# Side-chain changes in a minibinder against GSTF2

The site on the probable glutathione S-transferase GSTF2 posed a problem of mixed chemistry. Aromatic rings, leucines and methionines lay among polar and charged groups, so a binder had to cover oily surface while paying for any water it stripped from the polar neighbors. Here a 66-residue helical minibinder was altered one position at a time, with each change made to the best design so far. All structures and outcomes were computed, with none measured in an assay.

Target sequence: MAPMKLYGSTLSWNVTRCVAVLEEAGAEYEIVPLDFSKGEHKAPDHLARNPFGQVPALQDGDLFLWESRAICKYVCRKNKPELLKDGDLKESAMVDVWLEVESNQYTPALNPILFQCLIRPMMFGAPPDEKVVEENLEKLKKVLEVYEARLTKCKYLAGDYISVADLSHVAGTVCLGATPHASVLDAYPHVKAWWTDLMARPSSQKVASLMKPPA

Starting binder: MAKDSPYYKALVLKAAEFRKEFSEDPNLTPEEVGFRVGLALASFADGDGREEVEEAVREYMEKKKQ

Folding the sequences together gives this model.
Amino acid sequence: MAPMKLYGSTLSWNVTRCVAVLEEAGAEYEIVPLDFSKGEHKAPDHLARNPFGQVPALQDGDLFLWESRAICKYVCRKNKPELLKDGDLKESAMVDVWLEVESNQYTPALNPILFQCLIRPMMFGAPPDEKVVEENLEKLKKVLEVYEARLTKCKYLAGDYISVADLSHVAGTVCLGATPHASVLDAYPHVKAWWTDLMARPSSQKVASLMKPPA
Amino acid sequence: MAKDSPYYKALVLKAAEFRKEFSEDPNLTPEEVGFRVGLALASFADGDGREEVEEAVREYMEKKKQ
Repeated sequence: MAPMKLYGSTLSWNVTRCVAVLEEAGAEYEIVPLDFSKGEHKAPDHLARNPFGQVPALQDGDLFLWESRAICKYVCRKNKPELLKDGDLKESAMVDVWLEVESNQYTPALNPILFQCLIRPMMFGAPPDEKVVEENLEKLKKVLEVYEARLTKCKYLAGDYISVADLSHVAGTVCLGATPHASVLDAYPHVKAWWTDLMARPSSQKVASLMKPPA
Repeated sequence: MAKDSPYYKALVLKAAEFRKEFSEDPNLTPEEVGFRVGLALASFADGDGREEVEEAVREYMEKKKQ
């Protein structure tokens, strides 16, 4: 079988969100880099893969998918359905809940911090907007309080089994470690233990290895 | 500490690569090159901060007309 193709840049945490799942699922895939300086993500070829001109996009034979979390669920169904708990109504519902929590609570609090600390300085040489960072750190802390309470009861977010809902946090949280604010996790011991457990996985180490300078 | 991060260093190198590429166009001012670099980098964030970069470009273009 031909490997699946993941289009994008390994410096995009939406792309490496998919890598964490591809690796954990033992999928056969290759990364096809797009050159943003040449506008390849906005070119007709890529608009045919993802109509929003964004990354990632996944190709599997004749099928093109976009939206990183939809890609993650597809990869799980194809390669390792236990990461979704497919076949158990209540367990799969909890996986869906915590994947939605990642998408609608965790990442929206995290992304403005990542933009301010990692992207904005590269564009303008400007320091982060401290009001934006502080507001979103407060939002993130409230989310982490909910995570802390959950993780006193379960080893992972959806239950006592790892799922796509945990893995979807890997890429963005690796990027948080590149900001001055990685220590926000230290106030939440079960969150910290959870993150330490996730980072020990070969899948998470692969994400980190792709998100560093060439050797 | 953040500046020692491998990911931060990778972004610095990528920004330099983008700047070199856009600077090859003799019709772009240094400011226009900077905005093109910003748009390319904002694509790593996809939707987060893209509006901030686009507004900065718009303001620059209005100021240039004066």

## L11→A

With binder L11→A, the predicted binding was far looser than that of the starting design. In helix 1, this leucine had rested against the target's own L11 and L118. Alanine keeps only a methyl group, so it probably left a hollow between these nonpolar side chains. The variant could not be placed reliably on the target, leaving its contacts unknown, and leucine was kept.

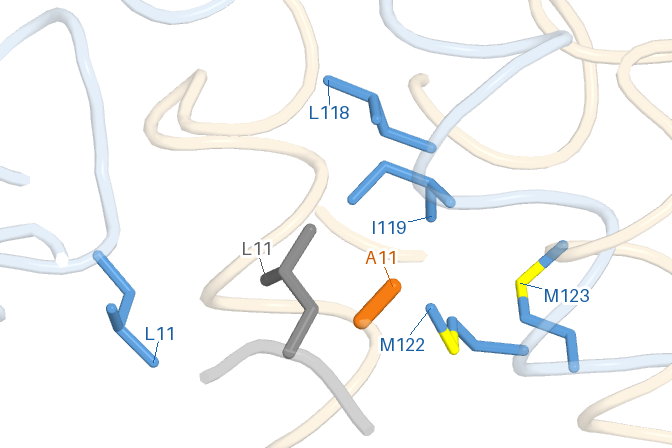
Binder L11→A laid onto the earlier pose, with the old side chain gray, the new one orange, and target residues including L11, L118 and M122 blue. Here and below, any dashes link polar atoms that lie close in one sampled model; the text follows the consensus of the predictions, so the two can differ.

## Y7→Q

The Y7→Q variant was expected to bind far less tightly than the starting design. Y7, also in helix 1, had hydrogen-bonded to the backbone of target L11 and nestled among target L11, L118, C175, A178 and M211. Glutamine can form hydrogen bonds too, but lacks the broad ring that presumably filled this space. No dependable bound arrangement emerged to test that explanation, and tyrosine stayed.

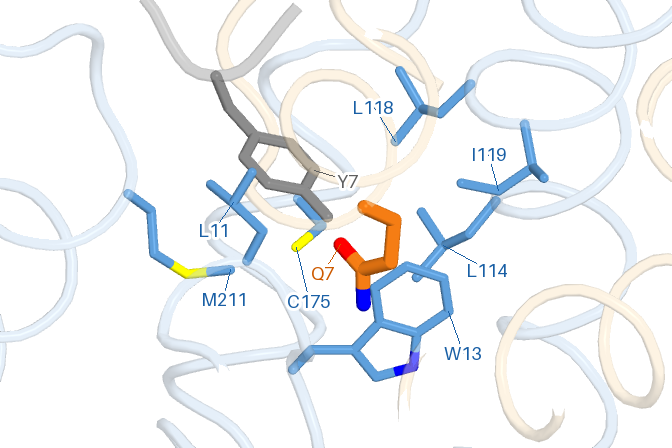
Y7→Q laid onto the earlier pose, among target L11, W13, L118, C175 and M211.

## A10→V

The A10→V variant's predicted affinity stayed about level with that of the starting design. Valine preserved this helix 1 position's contacts with target K212 and P213 and also reached target L11. Elsewhere, binder D46 gained a hydrogen bond to target N111. There was apparently room for a branched side chain, but the added contacts brought no clear benefit, so alanine remained.

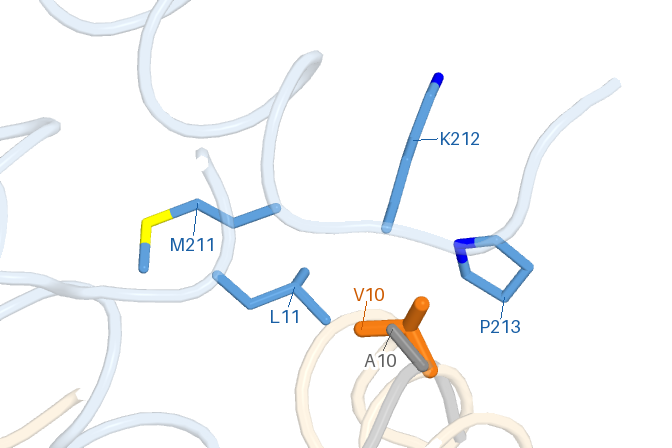
A10→V beside target L11, M211, K212 and P213.

## A56→F

When placed in the starting design, A56→F seemed inconsequential for modelled binding. Alanine in helix 3 had made no consistent contact, whereas phenylalanine reached target R120, M123, F124 and A126. Binder Y7 also met target W13. The contacts did not explain why this wider coverage earned nothing, and the change was dropped.

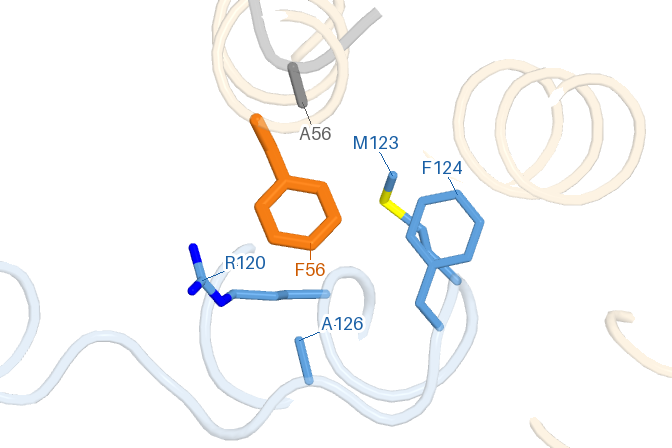
A56→F near target R120, M123, F124 and A126, with the old binder laid onto the new pose.

## F18→Q

Against the starting design, F18→Q lost on predicted binding. The helix 1 phenylalanine had lain against target F36 and S37. Glutamine touched only S37, and binder E21 lost its own contact with that serine. The likely cost was giving up ring-to-ring packing with target F36, for which a polar amide is a poor substitute. F18 was retained.

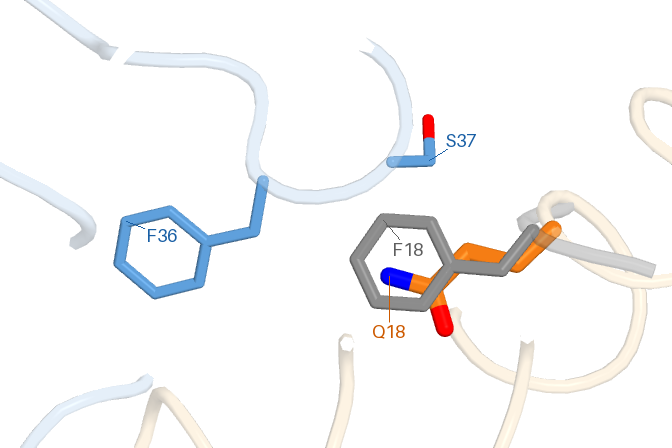
F18→Q beside target F36 and S37.

## L41→Y

L41→Y was computed to be highly unfavorable for binding relative to the starting design. Leucine in helix 2 had fitted against target I119 and M122. Tyrosine kept those partners and added target M123, while binder E21 parted from target S37.

These contacts alone did not account for so large a loss. Perhaps the rigid ring crowded a space suited to leucine, or its hydroxyl was buried without a partner. The change was discarded.

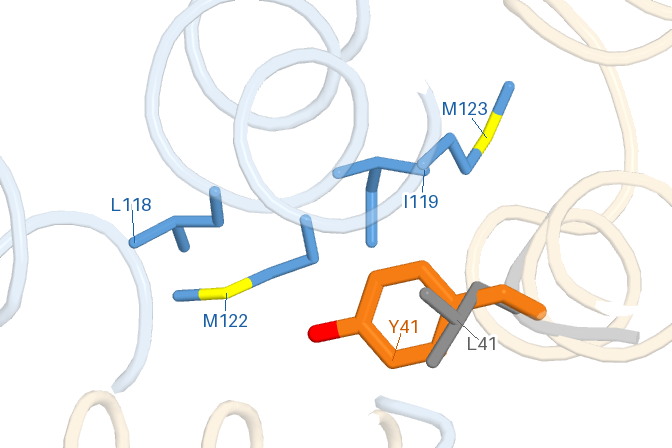
L41→Y among target L118, I119, M122 and M123.

## L13→I

With L13→I, the binder was predicted to be on par with the starting design. Either side chain reached from helix 1 to target P213. The isomers differ in branching but offer similar hydrocarbon surface, which seemed to serve equally well against the proline ring. Leucine stayed.

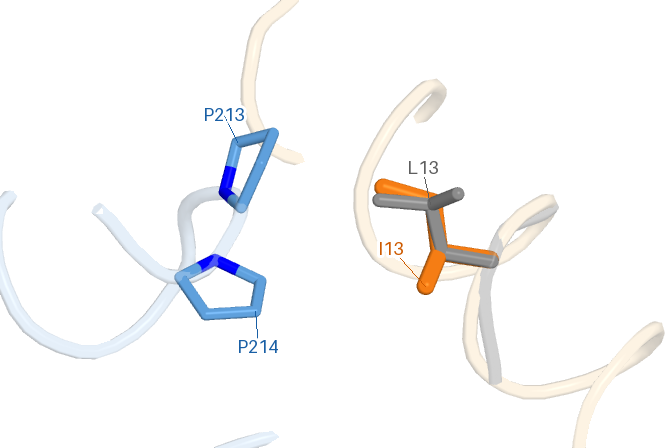
L13→I next to target P213 and P214.

## Y8→L

The Y8→L variant was expected to bind less tightly than the starting design. Tyrosine in helix 1 had pressed against target L118 and M122, but leucine only grazed these residues and target A178. Binder F18 also lost contact with target F36. Being nonpolar was apparently insufficient without the reach of the ring, and Y8 was kept.

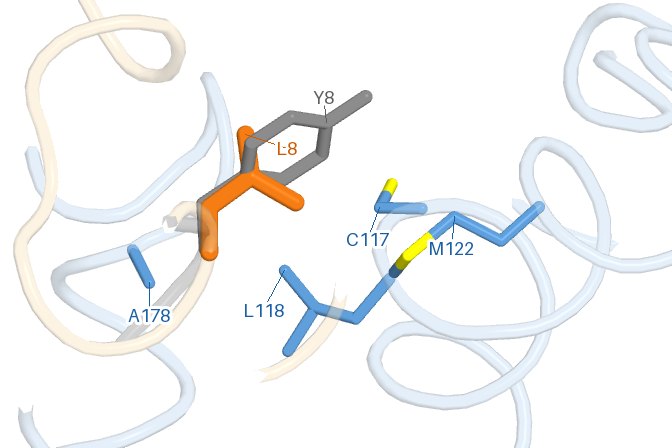
Y8→L near target C117, L118, M122 and A178.

## E52→M

The E52→M variant's predicted affinity rose above that of the starting design. Glutamate in helix 3 had leaned on target F115 without forming a salt bridge to the target. Methionine covered both F115 and target P112, and binder Y7 gained contact with target W13.

A flexible, uncharged chain probably suited these nonpolar rings better than a carboxylate, which is costly to remove from water. This variant became the best design so far.

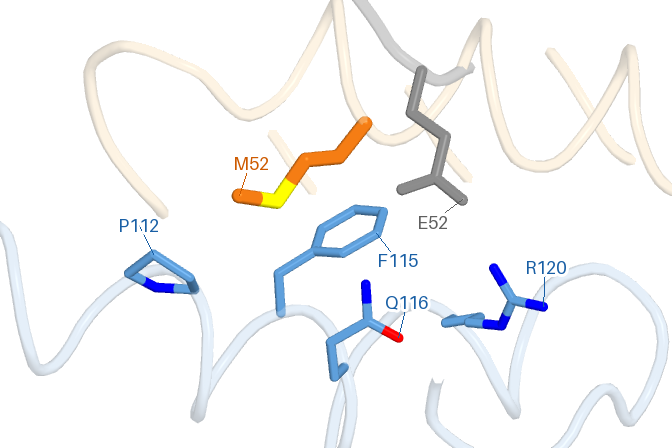
E52→M beside target P112, F115, Q116 and R120.

## F18→S

In the design now carrying M52, F18→S appeared unfavorable to modelled binding. Serine hydrogen-bonded to target S37 but gave up the ring's contact with target F36. Binder A40 came against F36, yet the loss was not made good. Taken with the glutamine variant, this suggested that nonpolar coverage mattered more here than a polar interaction. F18 again stayed.

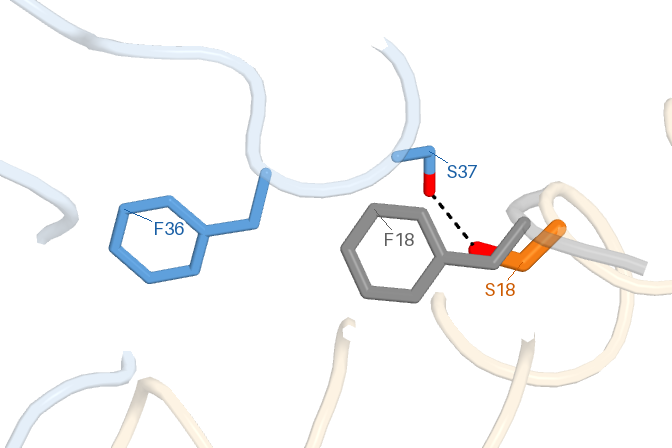
F18→S beside target F36 and S37.

## S43→D

Against the best design so far, S43→D roughly tied on predicted binding. Like serine, aspartate in helix 2 touched target F36 and hydrogen-bonded to target H41, and it also packed against that histidine. Meanwhile, a hydrogen bond between the backbones of binder F44 and target W13 disappeared. Gain and loss may have cancelled, and serine was retained.

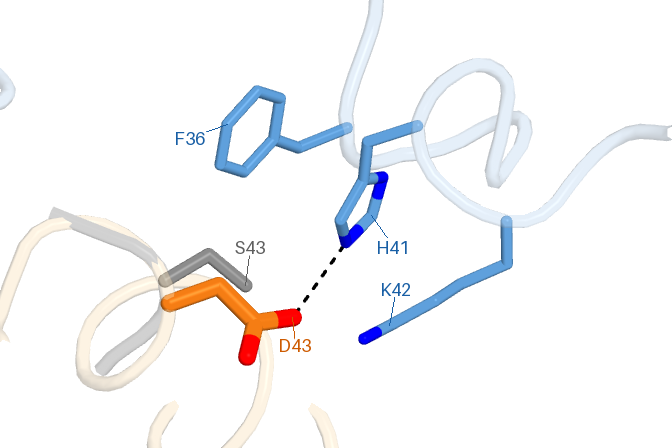
S43→D near target F36, H41 and K42.

## F22→Y

F22→Y was neutral for computed binding compared with the best design so far. Either ring rested on target S37 from helix 1. The added hydroxyl made no hydrogen bond to the target and may simply have remained in water. The change was not carried forward.

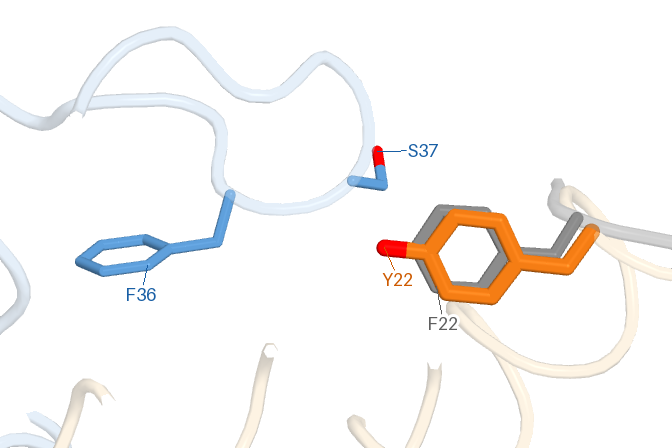
F22→Y near target F36 and S37.

## D46→M

With D46→M, predicted binding was tighter than in the best design so far. Aspartate in helix 2 had hydrogen-bonded to target N111. Methionine instead lay against target W13, N111 and F115, while its backbone hydrogen-bonded to target N14.

The surroundings adjusted too. Binder A10 met target L11, and the backbones of binder A45 and target W13 formed a hydrogen bond. Binder K14 and F44 lost contact with target L11 and S12, respectively, and binder S43 lost its hydrogen bond to target H41. Covering the aromatic rings plausibly outweighed these losses, and M46 was carried forward alongside M52.

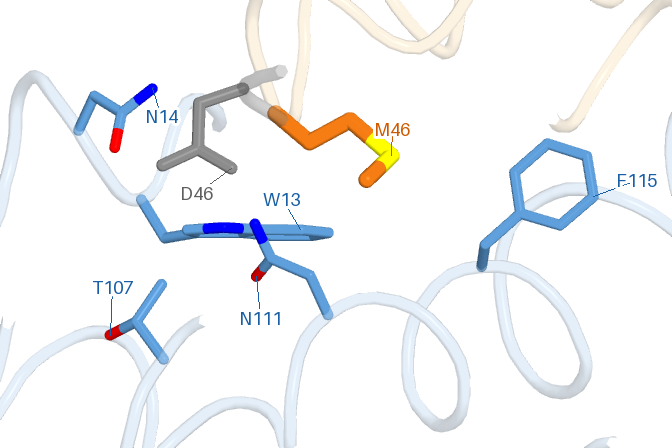
D46→M among target W13, N14, N111 and F115.

## G34→A

The G34→A variant was expected to bind about as well as the best design so far. Glycine in helix 2 had only brushed target M123 and F124, while alanine made firmer contact with F124. Although alanine generally favors helices, its methyl group apparently added too little to matter. Glycine remained.

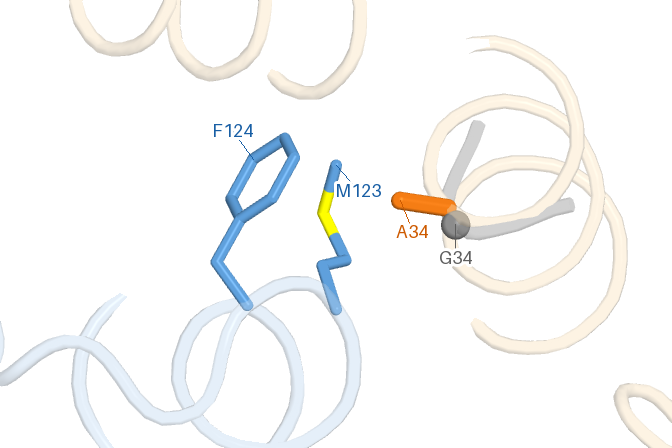
G34→A beside target M123 and F124.

## V57→Y

The V57→Y variant's modelled affinity climbed above that of the best design so far. Valine and tyrosine both met target F124 from helix 3, so no new partner explained the gain. The broader ring may have covered that phenylalanine more fully. The change was kept.

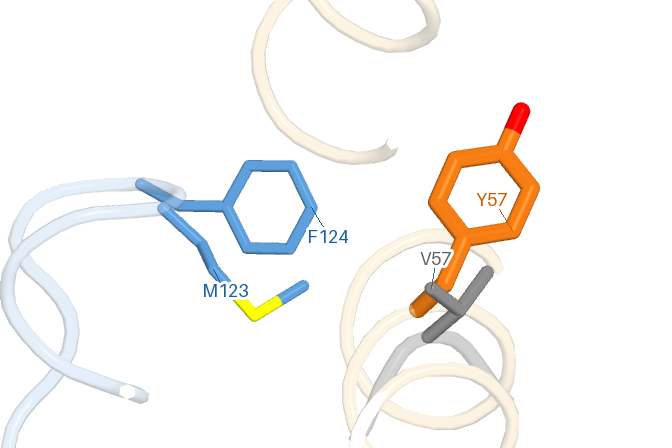
V57→Y beside target M123 and F124.

## What this target wants from a binder

The best design overall combined E52→M, D46→M and V57→Y, and its predicted binding was far better than that of the start.

Final binder: MAKDSPYYKALVLKAAEFRKEFSEDPNLTPEEVGFRVGLALASFAMGDGREMVEEAYREYMEKKKQ

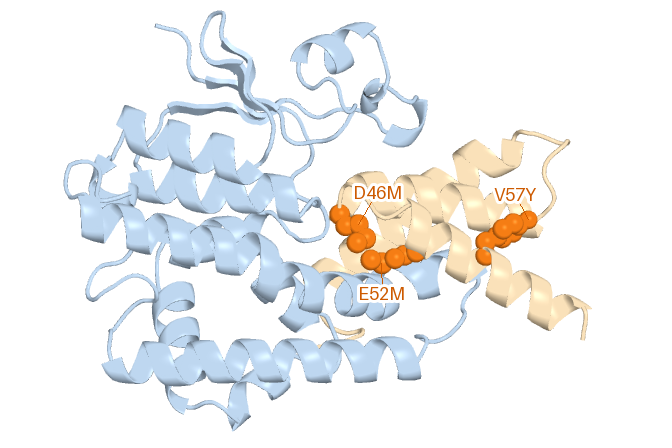
The final complex, with the target pale blue, the binder pale orange, and the changed side chains M46, M52 and Y57 as orange spheres.

The predictions favored a closely fitted nonpolar core against target L11, L118, I119 and M122. Binder Y7, with its ring and hydrogen bond, and the leucines at binder positions 11 and 41 were the costliest to replace. Rings were also preferred at binder positions 8 and 18, the latter facing target F36. Beyond this core, the predictions favored methionine over acidic side chains at binder positions 46 and 52, around target W13, P112 and F115, and tyrosine at binder position 57, against target F124.

They argued against shrinking the core side chains, exchanging rings for small or flexible polar groups, and putting tyrosine at binder position 41. The changes tried at binder positions 10, 13, 22, 34, 43 and 56 were tolerated without gain, so touching more of the target was not in itself enough to improve predicted binding.